Biochemist: The target is an ArsR family transcriptional regulator from the Terrabacteria group, possibly just one domain of it: MDTTTFSALSEPTRLRIVELLLDGSLTVGDIADRLHIRQPQASKHLRTLLESGLVEVQAAANRRHYKLRPEPLQAMDAWLDDYRKMWEGRYDKLDDYLQQLKEREHQQNDNLGGMSSGEQNDV

The starting binder is a nanobody: QVQLQESGGGLVQPGGSLRLSCAASGDTDNIALLGWYRQSPGKQRELVATIASNGRTYHVYSVKGRFTISRENAKNAWYLQMNSLKPEDTGVYYCHADLWDNSDSWGQGTQVTVSS

Predicted complex (target, then binder):
């Protein structure tokens, strides 16, 4: 997992540029117009995004077109997925323990009600 | 602004190789995209290959696998390695720099002739 992707996306304007490029390639003029910023500002952000590997540039129709590279975002997604799996495993063990505690309380307290298998979806 | 000077052109037999060089001077750190273009007799100038400031390359289909664009480390020089040359590759080859300030520069060109 490359921290360069996180660093490049931590600036709000660069995040908006990435979101614009999800729909296809754009020129610097298109990006500047859509974000209501000046072209030199857009160019600075695009330079950072290109150097980070999040975007690529192509020559087309006498202009530079920028498009998103999916690979860095796919790597970030895979990294987050590993963390989700780790937390799901810990949540399952906690849920099993809480079920055991509820069943012990039911048997001791002579309660008529209560869901012995209740789950909370609080994550 | 940048100034560009091509070199390395010449006459070569089909199947031969040449390496073109593009030397840049001026505001070379501001180059966003450097490209090689070629112009065959009677045709429009066409893109051959590009290399971006981050090192990523692109080659048009007709030269893919035969030509390789590259950049020399620690220098303001770019190359086009041309292998397996064909008569169709004959033309004037130009270096082009597209800068982050949206200006651009062309070299004067170098002749490549692939004779049967």
């Amino acid at each position: 997992m490359d921290t360069t992707t996180f660093s490049a996306l931590s600036e709000p304007t660069r995040l908006r540029i990435v979101e614009l490029l999800l729909d296809g390639s754009l020129t610097v003029g298109d990006i500047a117009d859509r974000l209501h910023i000046r072209q030199p500002q857009a160019s600075k952000h695009l330079r950072t995004l290109l150097e980070s590997g999040l975007v690529e540039v192509q020559a087309a129709a006498n202009r530079r077109h920028y498009k998103l590279r999916p690979e860095p975002l796919q790597a970030m997604d895979a990294w987050l997925d590993d963390y989700r799996k780790m937390w799901e495993g810990r949540y399952d063990k906690l849920d099993d323990y809480l079920q055991q505690l509820k069943e012990r309380e039911h048997q001791q307290n002579d309660n008529l009600g209560g869901m012995s298998s209740g789950e909370q979806n609080d994550v | 602004q940048v100034q560009l000077q091509e070199s390395g052109g010449g006459l070569v037999q089909p199947g031969g190789s040449l390496r073109l060089s593009c030397a840049a001077s001026g505001d070379t750190d501001n180059i966003a995209l450097l490209g090689w273009y070629r112009q065959s007799p009677g045709k429009q100038r066409e893109l051959v290959a590009t290399i971006a400031s981050n090192g990523r390359t692109y080659h048009v289909y007709s030269v893919k696998g035969r030509f390789t664009i590259s950049r020399e480390n620690a220098k303001n020089a770019w190359y086009l390695q041309m292998n397996s040359l064909k008569p169709e590759d004959t033309g004037v080859y130009y270096c082009h720099a597209d800068l982050w300030d949206n200006s651009d520069s062309w070299g004067q060109g170098t002749q490549v002739t692939v004779s049967s």

How does it sit?

Structural biologist: Every structure and outcome here is a computer prediction, with no binding measurements behind it. Numbering runs sequentially along each chain, without an antibody scheme.

In the binder's CDR1, D29 and N30 hydrogen-bond to target R47, while L33 lies against target V57, A59 and R64. In CDR2, N54 meets target L50, and R56 pairs with target E56. In CDR3, W100 rests on target L46, R47, L50 and Y66, while D98, L99 and N102 gather around target R64.

Biochemist: The first round is N54->P. What happens?

Structural biologist: Predicted binding is far weaker, and the binder cannot be placed reliably. N54 hydrogen-bonds to the backbone of target L50 and leans on that residue. Proline cannot donate a hydrogen bond and restricts the loop, either of which could matter.

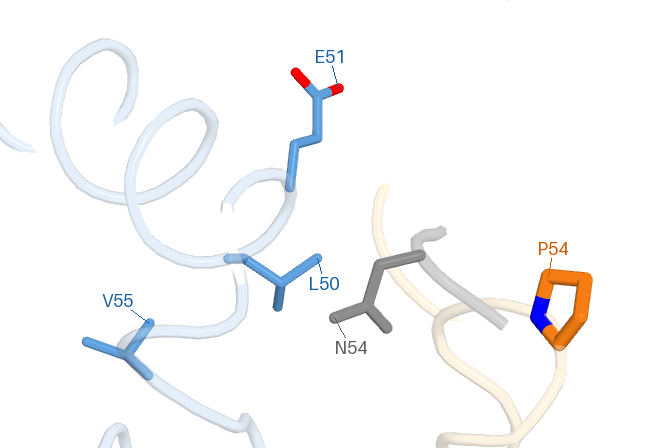
N54->P laid onto the earlier pose near target L50, E51 and V55, with the old side chain gray, the new one orange and target residues blue. Throughout, dashed lines are the polar contacts of just the one model drawn; a bond that most other predictions lack is treated as absent in the text.

Biochemist: What about N102->L in CDR3?

Structural biologist: Predicted affinity is essentially unchanged, so the starting design stays. Asparagine hydrogen-bonds to target Q39 and R64, whereas leucine nestles against the helical Q39, P40 and S43. It looks like an even trade of polar contacts for packing.

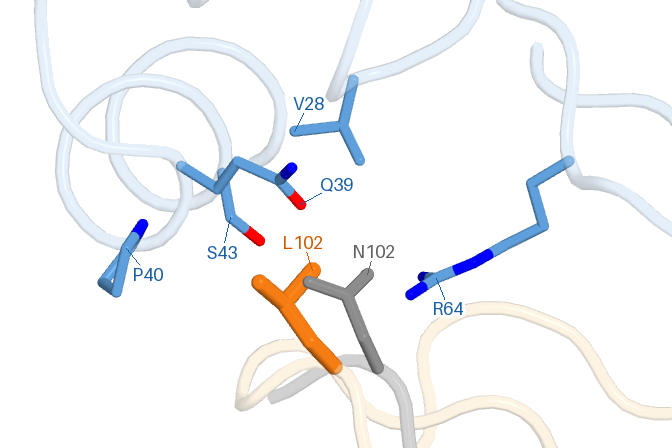
N102->L with target V28, Q39, P40, S43 and R64.

Biochemist: And N102->T?

Structural biologist: That is far inferior by the score, with no trustworthy pose. Threonine is short and branches near the backbone, so it may manage neither asparagine's hydrogen bonds nor leucine's packing.

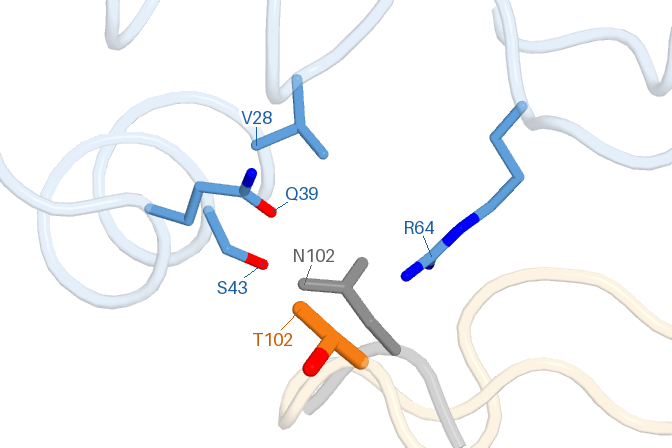
N102->T with target V28, Q39, S43 and R64.

Biochemist: Next come D98->G and L99->M together, both in CDR3.

Structural biologist: Predicted affinity increases, making this the best design so far. D98's salt bridge to target R64 goes, and glycine only grazes that arginine. M99 keeps leucine's backbone hydrogen bond to it. Meanwhile, binder N102 and S103 gain backbone hydrogen bonds to R64, and binder D104 takes over the salt bridge. The loop may settle around the arginine more comfortably, though neither mutation can be credited alone.

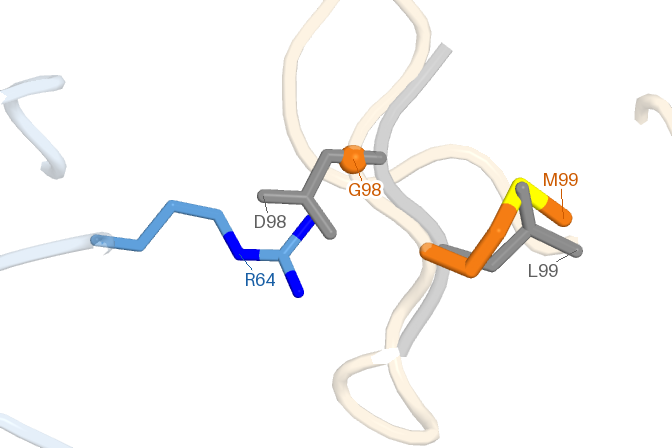
D98->G and L99->M beside target R64.

Biochemist: On that design, what do N54->F and S103->H do?

Structural biologist: They are predicted to impair binding severely, leaving the pose uncertain. Phenylalanine lacks N54's means of hydrogen-bonding to target L50, and histidine might disturb binder S103's backbone bond to target R64. Either could be responsible.

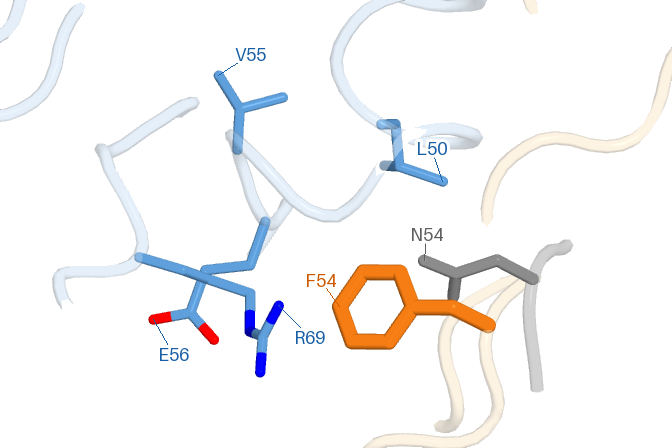
N54->F with target L50, V55, E56 and R69.

Biochemist: How does N30->K fare in CDR1?

Structural biologist: Predicted affinity falls sharply, and no dependable pose emerges. N30 hydrogen-bonds to target R47. Lysine replaces a hydrogen-bond acceptor with a positive charge, which the arginine would probably repel.

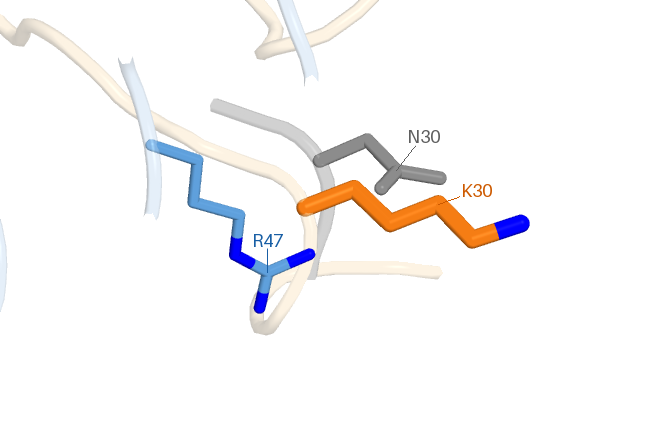
N30->K beside target R47.

Biochemist: And L33->Y, in the same loop?

Structural biologist: Much weaker binding is predicted, again without a reliable placement. Leucine fits against target strand residues V57, A59 and R64, and a tyrosine ring may be too bulky there.

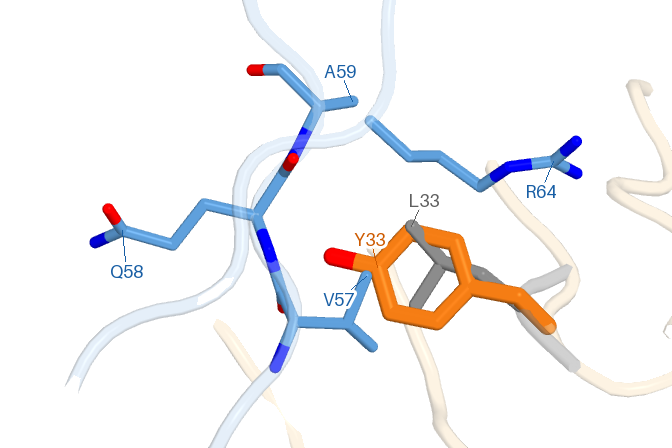
L33->Y laid onto the earlier pose near target V57, Q58, A59 and R64.

Biochemist: What about L33->V combined with N102->L?

Structural biologist: The pair is inferior by the score and is not kept. The shorter valine still touches target V57 and R64 but loses A59. L102 lies against target V28 and Q39, giving up asparagine's hydrogen bonds to R64. Binder S103 and D104 also let go of that arginine. This round cannot apportion the loss between the mutations.

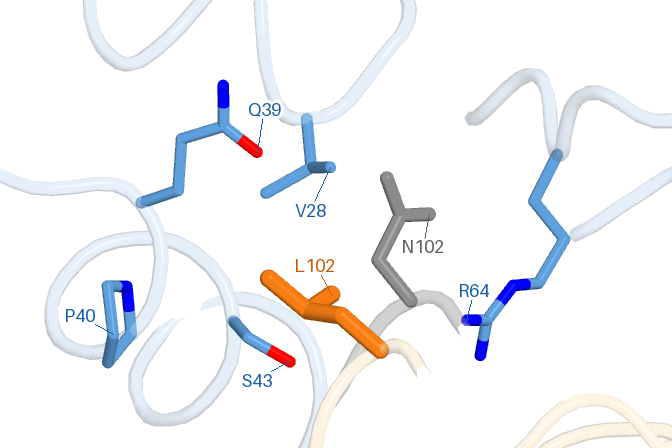
N102->L with target V28, Q39, P40, S43 and R64.

Biochemist: What does R56->M do in CDR2?

Structural biologist: It is predicted to improve binding and joins D98->G and L99->M in the best design so far. Going into this round, binder R56 no longer shows its original salt bridge to target E56, but still presses against the like-charged target R69. Methionine lies against both. Removing the repulsion while keeping a long, flexible side chain probably explains the gain.

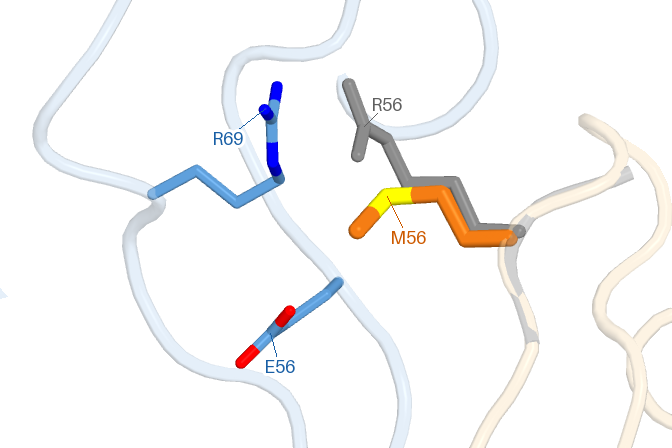
R56->M with target E56 and R69.

Biochemist: Then D29->T with L33->I?

Structural biologist: Predicted affinity decreases steeply. T29 keeps the backbone hydrogen bond to target R47, although aspartate's negative charge is gone. Leucine at binder position 33 now spans target V57, Q58, A59 and R64, whereas isoleucine reaches only V57. That suggests shape matters as well as hydrophobicity, but the lost charge could contribute.

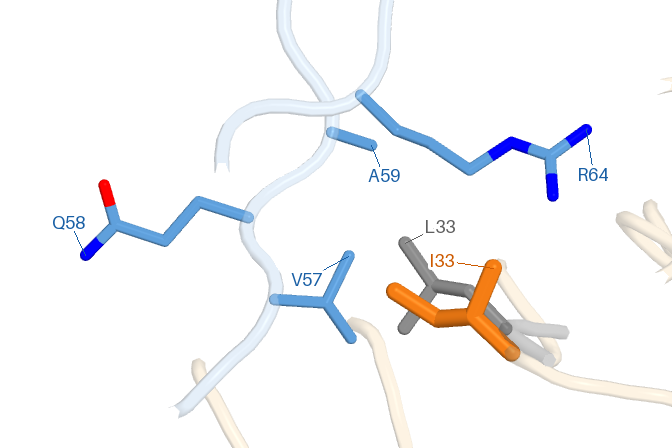
L33->I with target V57, Q58, A59 and R64.

Biochemist: What comes of S53->T in CDR2?

Structural biologist: By the score, it is greatly inferior. Serine and threonine both just brush target L50, so the local contacts don't explain it. Binder N30 does lose its hydrogen bond to target R47, so the added methyl might shift the neighboring loop.

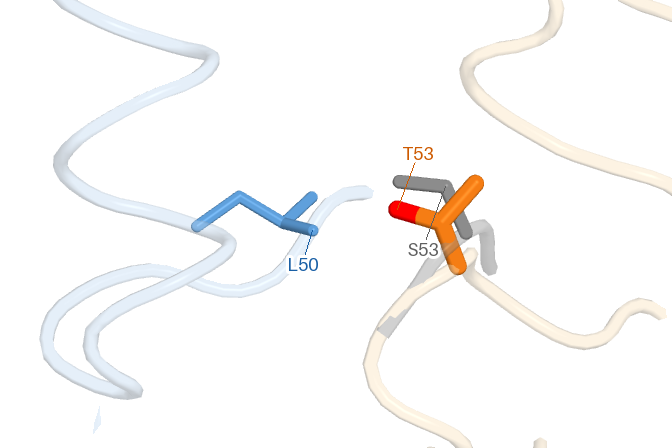
S53->T beside target L50.

Biochemist: And N54->S together with G98->S?

Structural biologist: Binding is predicted to be far weaker. Binder S54 still touches target L50 but loses the hydrogen bond to its backbone. Binder S98 lies against target R64 and hydrogen-bonds to it, and binder A32 meets it too. However, binder D104 loses its salt bridge, and binder L33 slips off target V57. The new contacts apparently don't compensate.

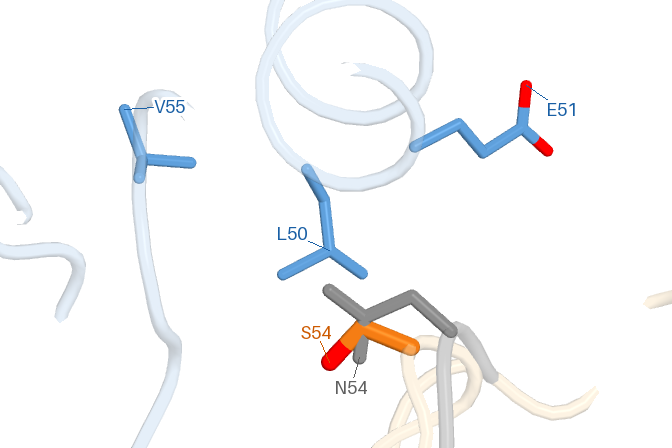
N54->S with target L50, E51 and V55.

Biochemist: What about G98->E and M99->F?

Structural biologist: They bring a large decrease in predicted affinity. E98 forms a salt bridge with target R64 while binder D104 loses its own, and F99 keeps the backbone hydrogen bond. Binder A32, L47 and N102 even gain contacts with target R64, A59 and Q39, respectively. The contacts don't account for the drop, though the larger side chains might strain CDR3.

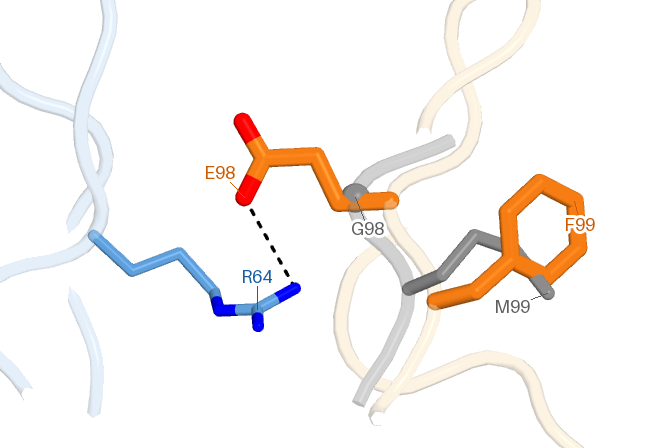
G98->E and M99->F beside target R64.

Biochemist: How do L33->D and A52->T fare together?

Structural biologist: Predicted binding weakens drastically, and the binder has no clear position. Aspartate puts a charge where leucine covers the target strand around V57 and A59, which is probably costly. Threonine also adds bulk where binder A52 skims target L50 and V57, so the cause is unresolved.

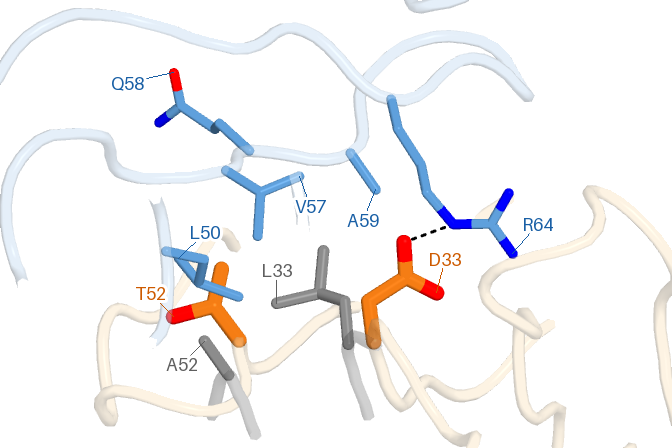
L33->D and A52->T with target L50, V57, Q58, A59 and R64.

Biochemist: And N102->L on the current design?

Structural biologist: Here it is superior by the score and is carried forward. Asparagine now offers only hydrogen bonding to target R64, while leucine covers target V28, Q39, P40 and S43. That packing seems to outweigh losing both the hydrogen bonding and binder D104's salt bridge. In round two, leucine also cost a bond to Q39 and did not reach V28, which may be why it only broke even.

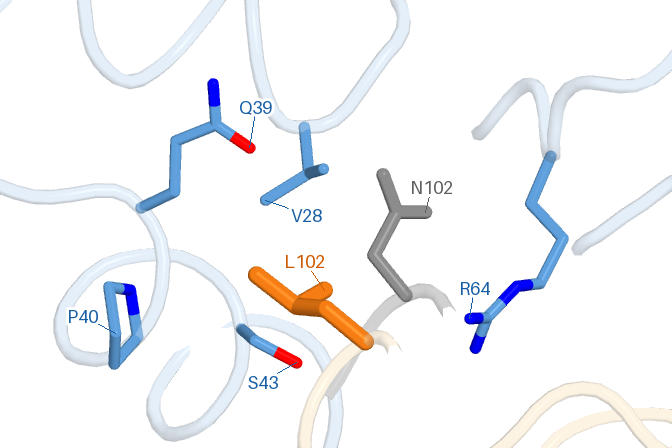
N102->L with target V28, Q39, P40, S43 and R64.

Biochemist: What does W100->F do in CDR3?

Structural biologist: It is predicted to impair binding heavily. Phenylalanine keeps the backbone hydrogen bond to target S43 and still touches R47 and L50, but misses L46 and Y66. Binder L102 loses target S43 as well, although binder D104 regains its salt bridge. The smaller ring seems unable to fill tryptophan's place.

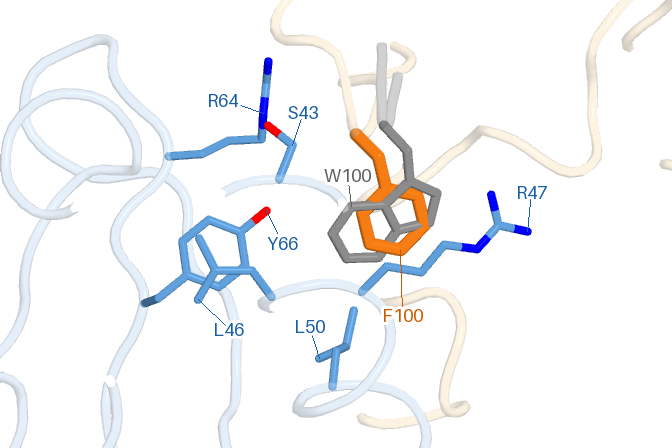
W100->F with target S43, L46, R47, L50, R64 and Y66.

Biochemist: Which design comes out best overall?

Structural biologist: The one from round fifteen, carrying R56->M, D98->G, L99->M and N102->L. Its predicted binding is far stronger than the starting design's, and its interface is modelled with confidence. Its sequence is: QVQLQESGGGLVQPGGSLRLSCAASGDTDNIALLGWYRQSPGKQRELVATIASNGMTYHVYSVKGRFTISRENAKNAWYLQMNSLKPEDTGVYYCHAGMWDLSDSWGQGTQVTVSS

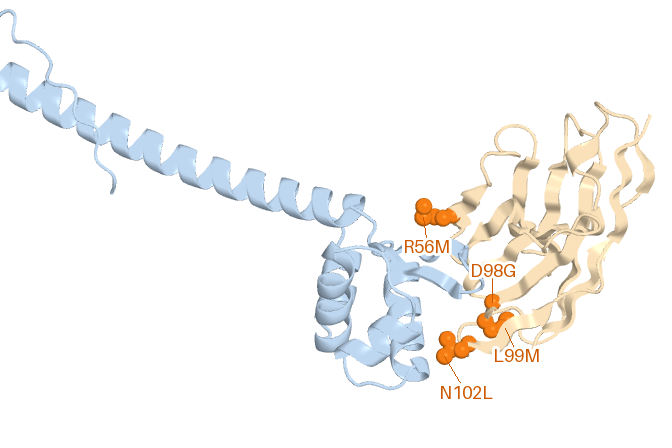
The final complex, with the target pale blue, the binder pale orange and side chains that differ from the start as orange spheres.

Biochemist: So what does this target want from a binder?

Structural biologist: The predictions favor tryptophan at binder position 100, against target L46, R47, L50 and Y66, and leucine at 33, along the strand from V57 to A59. They favor asparagines at binder 30 and 54, hydrogen-bonding to target R47 and the L50 backbone. Uncharged methionine suits binder 56, beside target R69. Glycine and methionine work as a pair at binder 98 and 99, near target R64. With those changes in place, leucine at binder 102 suits the helical patch around target P40.

They argue against positive charges facing target R47 or R69, a smaller ring at binder 100, proline at 54, and threonine at 53 or 102. Every variant replacing binder L33 fares worse, though most carry a second mutation. Nor is a salt bridge to target R64 a goal in itself, since the best design has none.